The target is the RNA-binding protein Hfq from Blochmanniella pennsylvanica: MHKVQSLQDPFLNVLRRERVPVFIYLINGIKLQGEIESFDKFVILLRNTVNQMIYKHAISTIVPSRVVSYYVGRAGNHTTF

The starting binder is an antibody Fv with heavy and light variable domains: VH: QVQLVQSGAEVKKPGASVKVSCKASGYISTNSSSHWVRQAPGQGLEWVGWIDFNNGNTFYAQKFRGRVTMTRDTSISTAYMELSRLRSDDTAVYYCARYDLGTIRLDSIYWGRGTLVTVSS VL: QAVLTQPPSVSGAPGQRVTISCTGSSSNIGGFQYVHWYQQLPGTAPKLLIYGNNKRASGVPDRFSGSKSGTSASLAITGLQAEDEADYYCQSLDISTDELVFGGGTQLTVL

Structure prediction before any mutation:
Amino acid sequence: MHKVQSLQDPFLNVLRRERVPVFIYLINGIKLQGEIESFDKFVILLRNTVNQMIYKHAISTIVPSRVVSYYVGRAGNHTTF
Amino acid sequence: QVQLVQSGAEVKKPGASVKVSCKASGYISTNSSSHWVRQAPGQGLEWVGWIDFNNGNTFYAQKFRGRVTMTRDTSISTAYMELSRLRSDDTAVYYCARYDLGTIRLDSIYWGRGTLVTVSS
Amino acid sequence: QAVLTQPPSVSGAPGQRVTISCTGSSSNIGGFQYVHWYQQLPGTAPKLLIYGNNKRASGVPDRFSGSKSGTSASLAITGLQAEDEADYYCQSLDISTDELVFGGGTQLTVL
């Protein structure tokens, strides 16, 4: 019904749109690497060798692999996680 | 329910290798990971490394790099840890812990009962 | 030495409250990383007790609670019972090494 998640996740949209390689640390301490293919309110689809679906609530943090920025400030000062 | 069945106790001499297995009985998603944790007699827990069951990627504690290899066989839902060039301070119970990431729950972790590896000359 | 520091032992009488501290650094507890707590009864494998700093694992009574502040974490047990006698370990991720790290463990004795 409401796609509020995509409007409230400018960080994820920048990473997906620009195909920025990311590291994702999960709550259990493992470290994943790939590119964000898509996401919705509950999950992120991480493109890597096997394409993994990751529940957002299992994510500790998302770290871009290169210095290229994730510009929350460019899209405004709104961030949700 | 899901149980992790580990291979039996092993007695080894210094310089040898040991390979411990950990098989899930029951369903766990391949979107999962296995962690290996050891505990020397009377001591605390020590993390050895993890393997991502989905893609086979591994990461080892620096203390074990060069001596440990973790693998998995998704067809039989089994994780393996091989530790080489054993020495007496490798004597410990080796636990596997399987974390199911294919569920919405964040506490879906299963532990094996441990495998005692004794290294003595 | 353990990366995370816990007291070696704590004790309490039945019905009392005890706390177990877990002290780390900015590279682990003081960062974005979560703290998890495990209970280990004698002769058994560890069992997840608290995950994500303060969430109870399934089946864990609400007299167990966790918290995190600064570079430290704490496990609190209220209404202490005899079956709570066990070893307790905190665990986090150290971002400087990308390694999972445990505390040294705390032996809880119930009077």

The site lies mostly on Hfq's strands and loops, around Tyr25 to Lys31 and Val50 to Thr61. Binder residues are always marked heavy or light, and unmarked residues belong to Hfq. Numbering runs sequentially along each chain and follows no antibody scheme. All structures and binding effects here are computed estimates that only experiments could confirm. Each variant is compared with the parent sequence, the best design up to that point.

Heavy Thr103, in CDR-H3, only grazes Tyr55. What does heavy Thr103→Asn do?

Prediction: The variant ranks lower. The asparagine brushes His57 instead, while heavy Ile104 loses its packing on Tyr55 and light Phe32 its packing on Ser60. The branched threonine may help hold the loop in position.

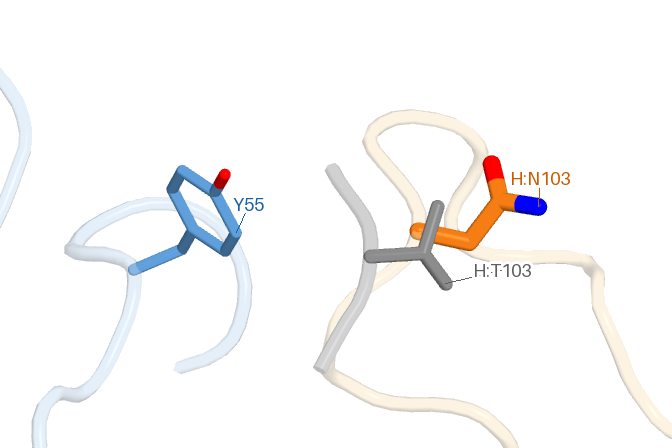
Heavy Thr103→Asn beside Tyr55, with the old side chain gray, the new one orange and target residues blue. Dashes in these pictures mark polar contacts in a single prediction; the description keeps to bonds found in a majority of the models.

Heavy Leu106, in the same loop, rests against Ile27, His57 and Ala58. How does heavy Leu106→Tyr fare?

Prediction: Predicted affinity falls sharply. No reliable pose emerges, but a rigid aromatic ring is plausibly too bulky for the space leucine fills.

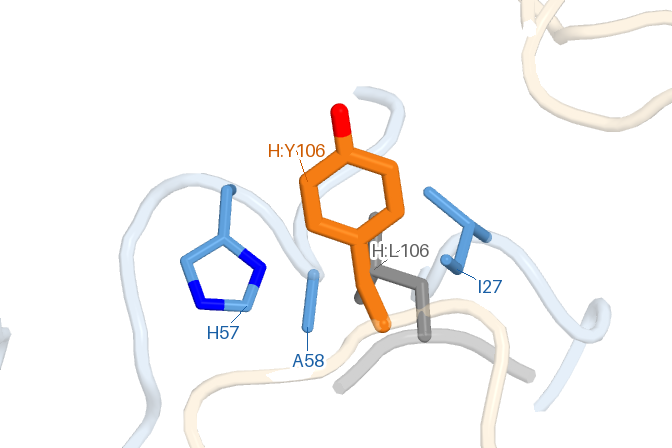
Heavy Leu106→Tyr with Ile27, His57 and Ala58.

Light Phe32, in CDR-L1, lies against Tyr25, Ser60 and Thr61. What follows from light Phe32→Asn?

Prediction: The edit is predicted to be deleterious, and the binder cannot be placed with confidence. A small polar amide probably cannot replace the ring's broad nonpolar surface.

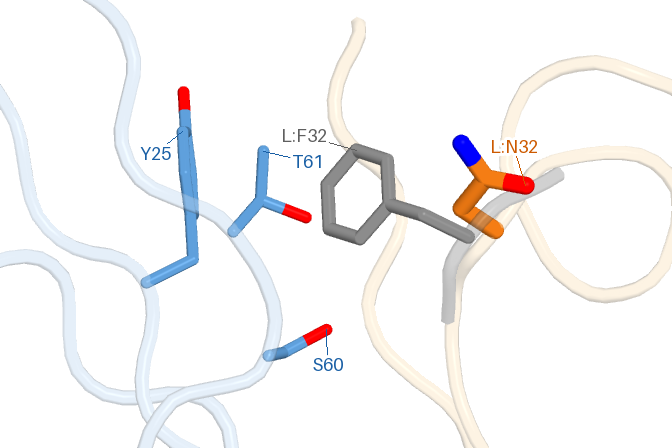
Light Phe32→Asn with Tyr25, Ser60 and Thr61.

Heavy Tyr99 in CDR-H3 contacts Asn28, and light Leu93 in CDR-L3 contacts Tyr25. What if heavy Tyr99→Arg and light Leu93→Pro come together?

Prediction: This is a large predicted loss, with no dependable structure. Arginine may bury a charge and proline may distort its loop, but their effects cannot be separated.

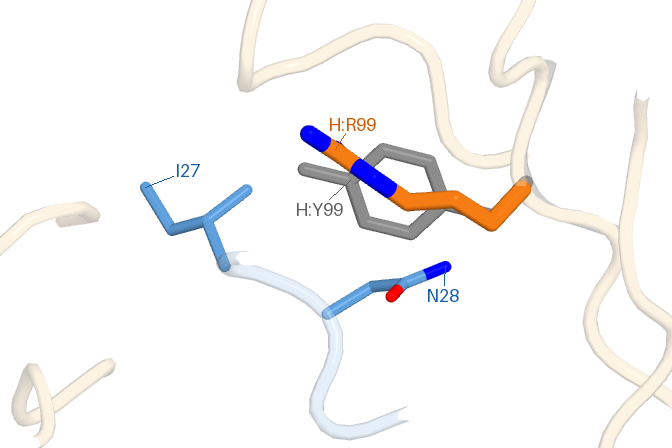
Heavy Tyr99→Arg near Ile27 and Asn28, laid onto the parent's pose.

Light Tyr34 in CDR-L1 meets Ile27 and Ser60, while light Leu100 in CDR-L3 covers Gly29. How about light Tyr34→Met with light Leu100→Phe?

Prediction: The pair ranks far lower, and its pose is uncertain. Methionine gives up a flat ring and a hydroxyl, and phenylalanine may crowd the backbone at Gly29. Either could be responsible.

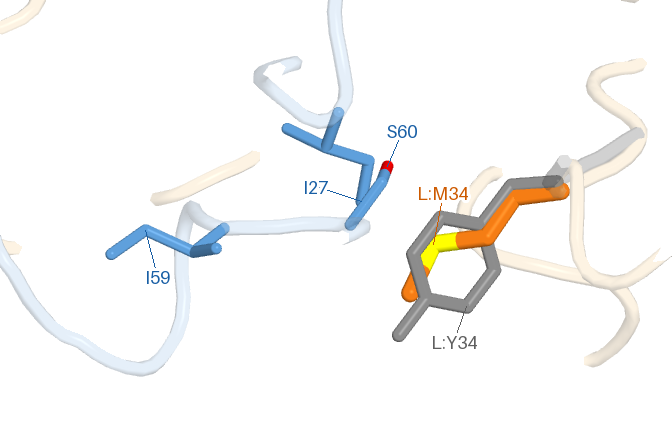
Light Tyr34→Met near Ile27, Ile59 and Ser60, laid onto the parent's pose.

Heavy Leu101 in CDR-H3 skims Leu26, Asn28, Ile30 and Tyr55, and light Leu93 leans on Tyr25. Where do heavy Leu101→Thr and light Leu93→Phe leave the design?

Prediction: Together they are predicted to be very harmful. With no trustworthy pose, lost nonpolar surface on the heavy side and crowding on the light side both remain possible.

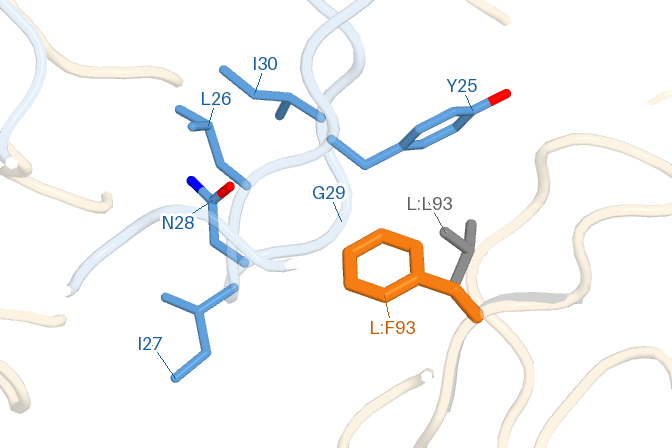
Light Leu93→Phe near the stretch from Tyr25 to Ile30, laid onto the parent's pose.

Heavy Asn54, in CDR-H2, sits against Val50 and Gln52. What comes of heavy Asn54→Val?

Prediction: Predicted affinity rises, and this variant becomes the parent sequence. Valine packs against Gln52, with no added contact to explain the gain. A nonpolar side chain may simply cost less to remove from water than an amide.

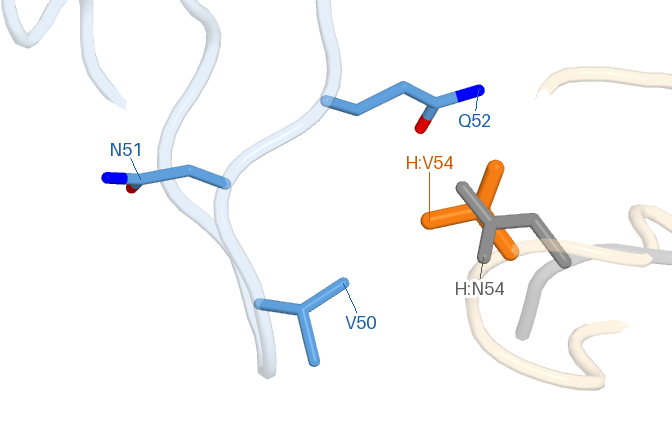
Heavy Asn54→Val with Val50, Asn51 and Gln52.

Light Tyr34 presses on Ile27 and Ser60. What happens when light Tyr34→Phe removes its hydroxyl?

Prediction: The result is a predicted loss. Phenylalanine keeps both contacts, so they do not account for it. The hydroxyl may suit the polar surroundings near Ser60.

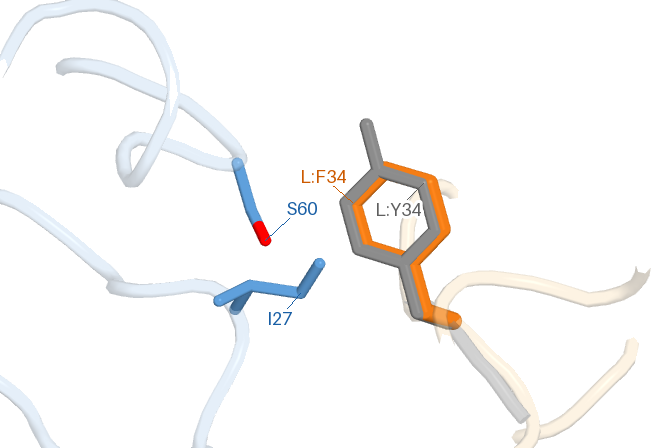
Light Tyr34→Phe with Ile27 and Ser60.

Light Leu100 lies over Gly29. What is the effect of light Leu100→His?

Prediction: It is predicted to be strongly deleterious, and the complex has no settled pose. Glycine lets a partner come right up to the backbone, where leucine probably fits better than a rigid, polar ring.

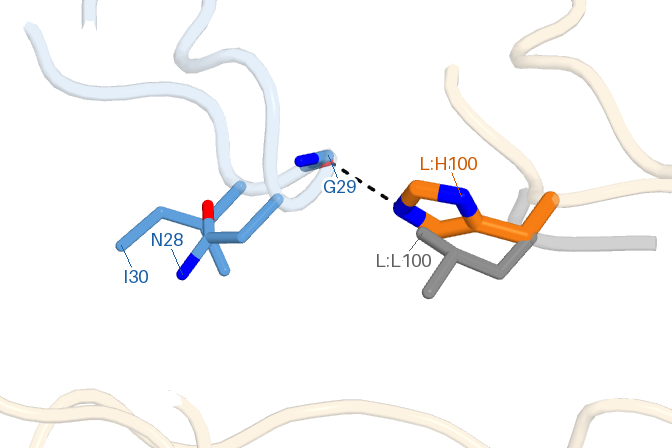
Light Leu100→His with Asn28, Gly29 and Ile30.

Heavy Ile104 in CDR-H3 packs against Tyr55 and His57, and its backbone hydrogen-bonds to His57. Light Phe32 touches Tyr25, Ser60 and Thr61. How do heavy Ile104→Val and light Phe32→Leu fare?

Prediction: The pair is predicted to be neutral, and the parent sequence stays. Valine preserves isoleucine's contacts, while leucine only skims Ser60 and Thr61. Somewhat smaller nonpolar side chains seem tolerable, at least in combination.

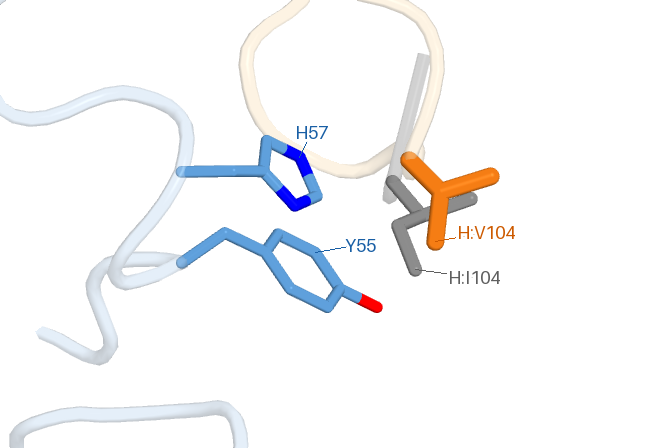
Heavy Ile104→Val with Tyr55 and His57.

Light Gln33, in CDR-L1, makes no consistent contact with Hfq. What does light Gln33→Pro do?

Prediction: It is predicted to be beneficial and joins the parent sequence. Proline merely grazes Ser60, but light Phe32 shifts from Tyr25 and Thr61 to Ile27 and Gly29. Heavy His35 gains packing on Ile30, and heavy Ser33 loses its hydrogen bond to Asn28. Proline's constrained backbone may favor a loop shape that seats the binder better.

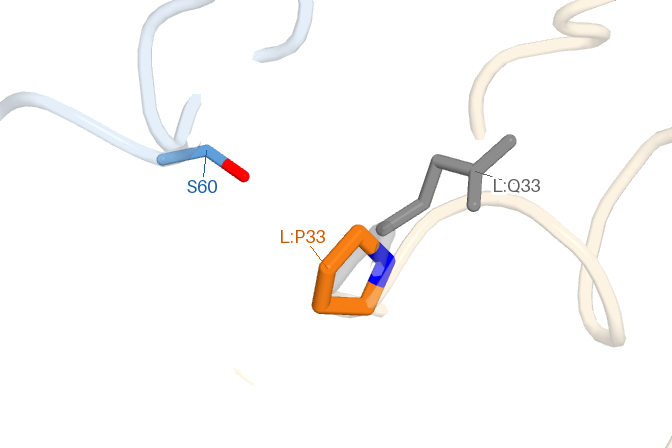
Light Gln33→Pro beside Ser60.

Light Tyr34 still meets Ile27 and Ser60, and light Leu93 now touches Tyr25 and Gly29. What about light Tyr34→Val with light Leu93→Asp?

Prediction: Predicted affinity falls steeply, and no pose is convincing. Valine may be too short to replace the ring, aspartate may put a charge on a nonpolar patch, or both.

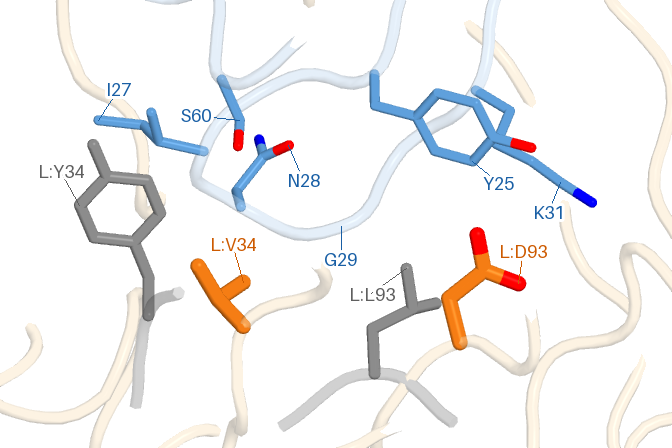
Light Tyr34→Val and light Leu93→Asp with Tyr25, Ile27, Gly29, Ser60 and nearby residues.

Light Phe32 now rests on Ile27 and Gly29, whereas light Ala57 in CDR-L2 has no lasting target contact. What follows from light Phe32→Gly with light Ala57→Pro?

Prediction: The variant ranks far lower. Neither new residue holds a contact, and light Leu93 loses its packing on Gly29. Removing the ring and loosening its loop is a plausible cause, though the proline may contribute.

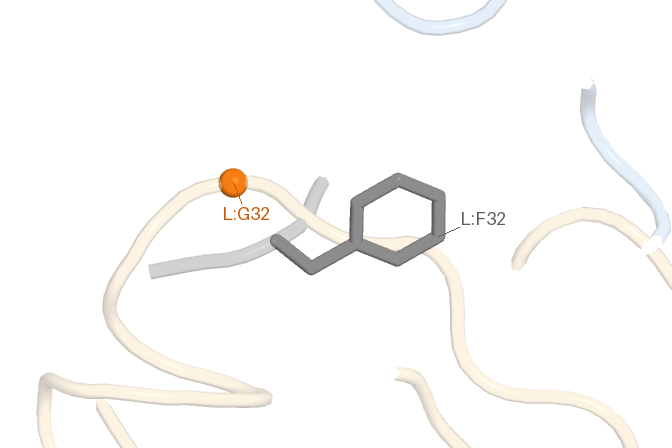
Light Phe32→Gly, with the parent laid onto the new pose and no target residue close enough to draw.

With light Phe32 on Ile27 and Gly29, and light Pro33 just reaching Ser60, how do light Phe32→Arg and light Pro33→Leu compare?

Prediction: The pair is predicted to be harmful. The arginine's backbone hydrogen-bonds to Ser60, and leucine brushes Ser60 and Thr61. Heavy Ser33 and heavy His35 gain hydrogen bonds to Asn28, and the serine replaces the histidine on Ile30. Heavy Asn31 loses its bond to Gln52, and heavy Leu101 its packing on Leu26. The new polar contacts apparently do not make up for what is lost.

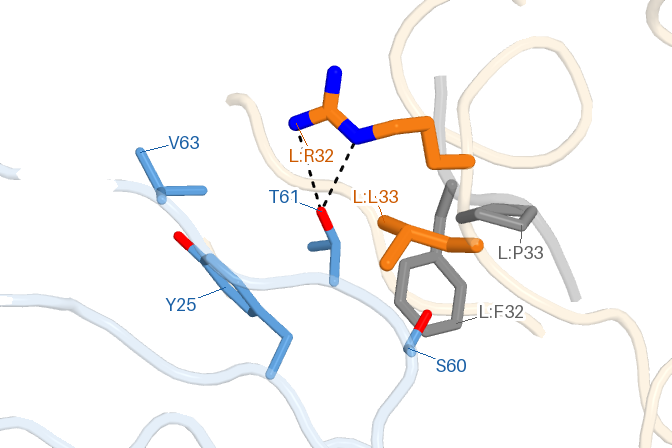
Light Phe32→Arg and light Pro33→Leu near Tyr25, Ser60, Thr61 and Val63, with the parent laid onto the new pose.

Heavy Leu106 sits among Ile27, His57 and Ala58. What does heavy Leu106→Arg bring?

Prediction: It brings a predicted loss. Arginine packs against His57 and hydrogen-bonds to its backbone, but gives up Ile27 and Ala58. Light Phe32 also trades Ile27 and Gly29 for Ser60. Flexibility may let arginine fit better than tyrosine, without matching leucine's nonpolar packing.

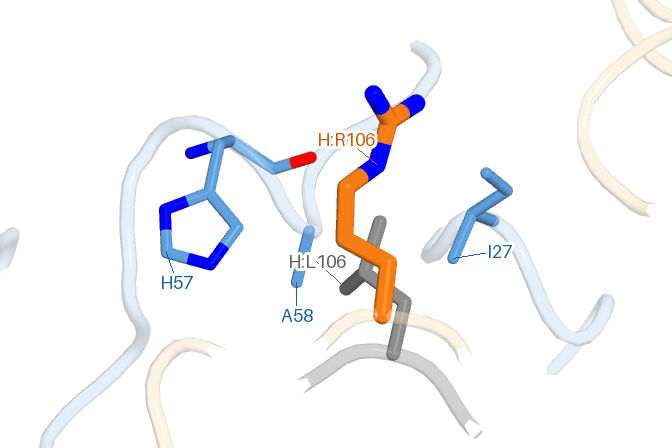
Heavy Leu106→Arg with Ile27, His57 and Ala58.

Heavy Ser33 in CDR-H1 lightly touches Ile30, and light Gln91 in CDR-L3 just reaches Asn28. What happens with heavy Ser33→Val and light Gln91→Tyr?

Prediction: The pair is predicted to be helpful, and both edits enter the parent sequence. Valine packs against Ile30, tyrosine only grazes Asn28, and light Phe32 adds a contact with Ser60. The nonpolar match with Ile30 is a plausible reason, but neither edit is tested alone.

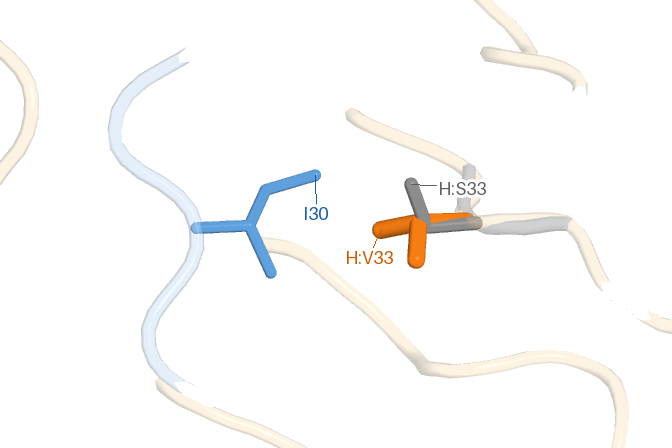
Heavy Ser33→Val beside Ile30.

Neither heavy Asn57 in CDR-H2 nor light Ile95 in CDR-L3 keeps a regular target contact in this parent. What is the effect of heavy Asn57→Glu with light Ile95→Tyr?

Prediction: The variant ranks far lower. Glutamate brushes Hfq's Gln33, and tyrosine finds no stable partner. Light Phe32 leaves Ile27, Gly29 and Ser60 for Tyr25 and Thr61. The edited residues' own contacts explain little, so the effect may be indirect.

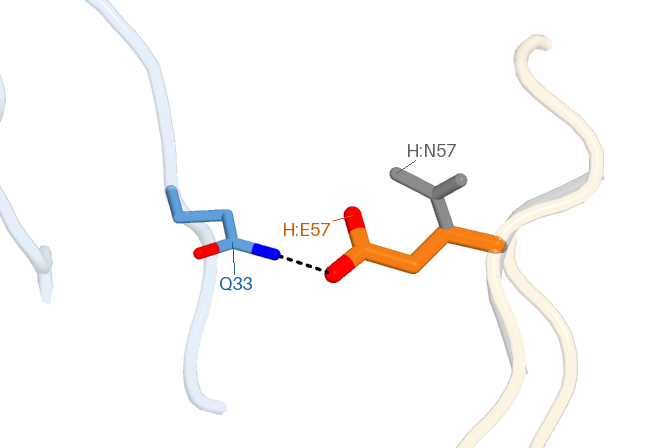
Heavy Asn57→Glu beside Hfq's Gln33.

Heavy Gly102 in CDR-H3 skims Tyr55, and light Leu100 covers Gly29. How do heavy Gly102→Thr and light Leu100→Tyr fare?

Prediction: They give a large predicted loss and no reliable pose. A ring over Gly29 may again fit poorly, though threonine could also strain a loop shape that glycine allows.

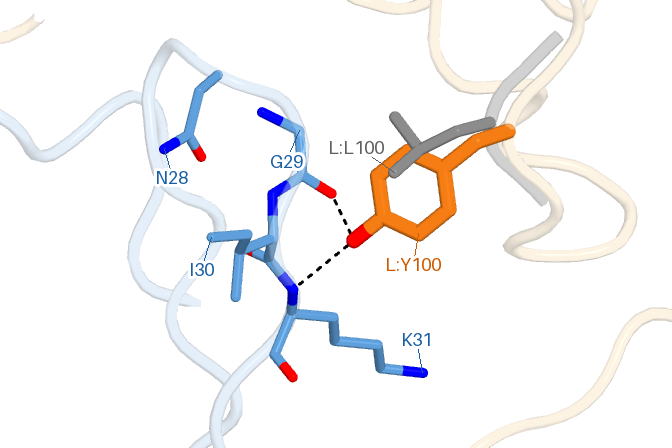
Light Leu100→Tyr with Asn28, Gly29, Ile30 and Lys31.

The best design carries heavy Ser33→Val, heavy Asn54→Val, light Gln33→Pro and light Gln91→Tyr. It ranks far higher than the start, and its interface is predicted with confidence.

Its sequence is: VH: QVQLVQSGAEVKKPGASVKVSCKASGYISTNSVSHWVRQAPGQGLEWVGWIDFVNGNTFYAQKFRGRVTMTRDTSISTAYMELSRLRSDDTAVYYCARYDLGTIRLDSIYWGRGTLVTVSS VL: QAVLTQPPSVSGAPGQRVTISCTGSSSNIGGFPYVHWYQQLPGTAPKLLIYGNNKRASGVPDRFSGSKSGTSASLAITGLQAEDEADYYCYSLDISTDELVFGGGTQLTVL

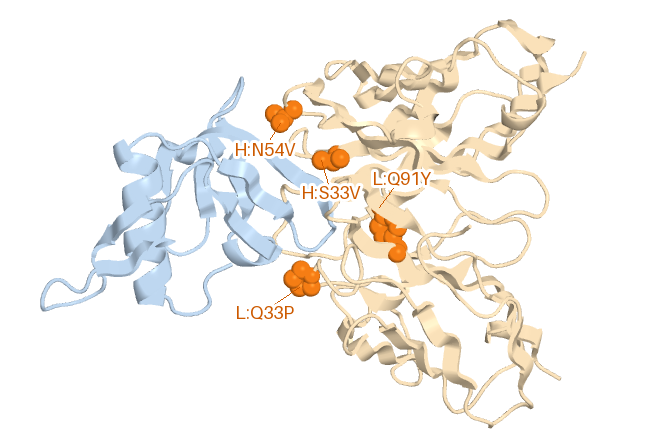
The whole final complex, with Hfq pale blue, the binder pale orange and side chains that differ from the start as orange spheres.

So what does Hfq want from a binder? The predictions favor closely fitted, largely nonpolar packing along Tyr25 to Ile30 and Tyr55 to Ser60. The single edits support leucine at heavy 106 against His57 and Ala58, leucine at light 100 over Gly29, tyrosine at light 34 against Ile27 and Ser60, and a sizeable hydrophobic residue at light 32. They also favor valine at heavy 54, by Val50 and Gln52, and proline at light 33, probably for loop shape. Support for heavy Val33, heavy Tyr99, heavy Leu101, light Tyr91 and light Leu93 comes only from paired edits, as does the tolerance for valine at heavy 104.

Around this packing, the model places hydrogen bonds from heavy Asn31 and heavy Asp52 to Gln52, from heavy Asn55 to Asn48, and from light His36 to the Ile27 backbone. Light Asp98 bonds to Tyr25 and forms a salt bridge with Lys31, and heavy Trp50 covers Ile30 and Lys31. No variant tests these positions.

The predictions disfavor rings in place of the leucines at heavy 106 and light 100, polar or charged replacements for the nonpolar contacts at heavy 106 and light 32, and removal of the hydroxyl at light 34. They also suggest caution with loop residues that hardly touch Hfq, since edits there can shift the modelled packing of their neighbors.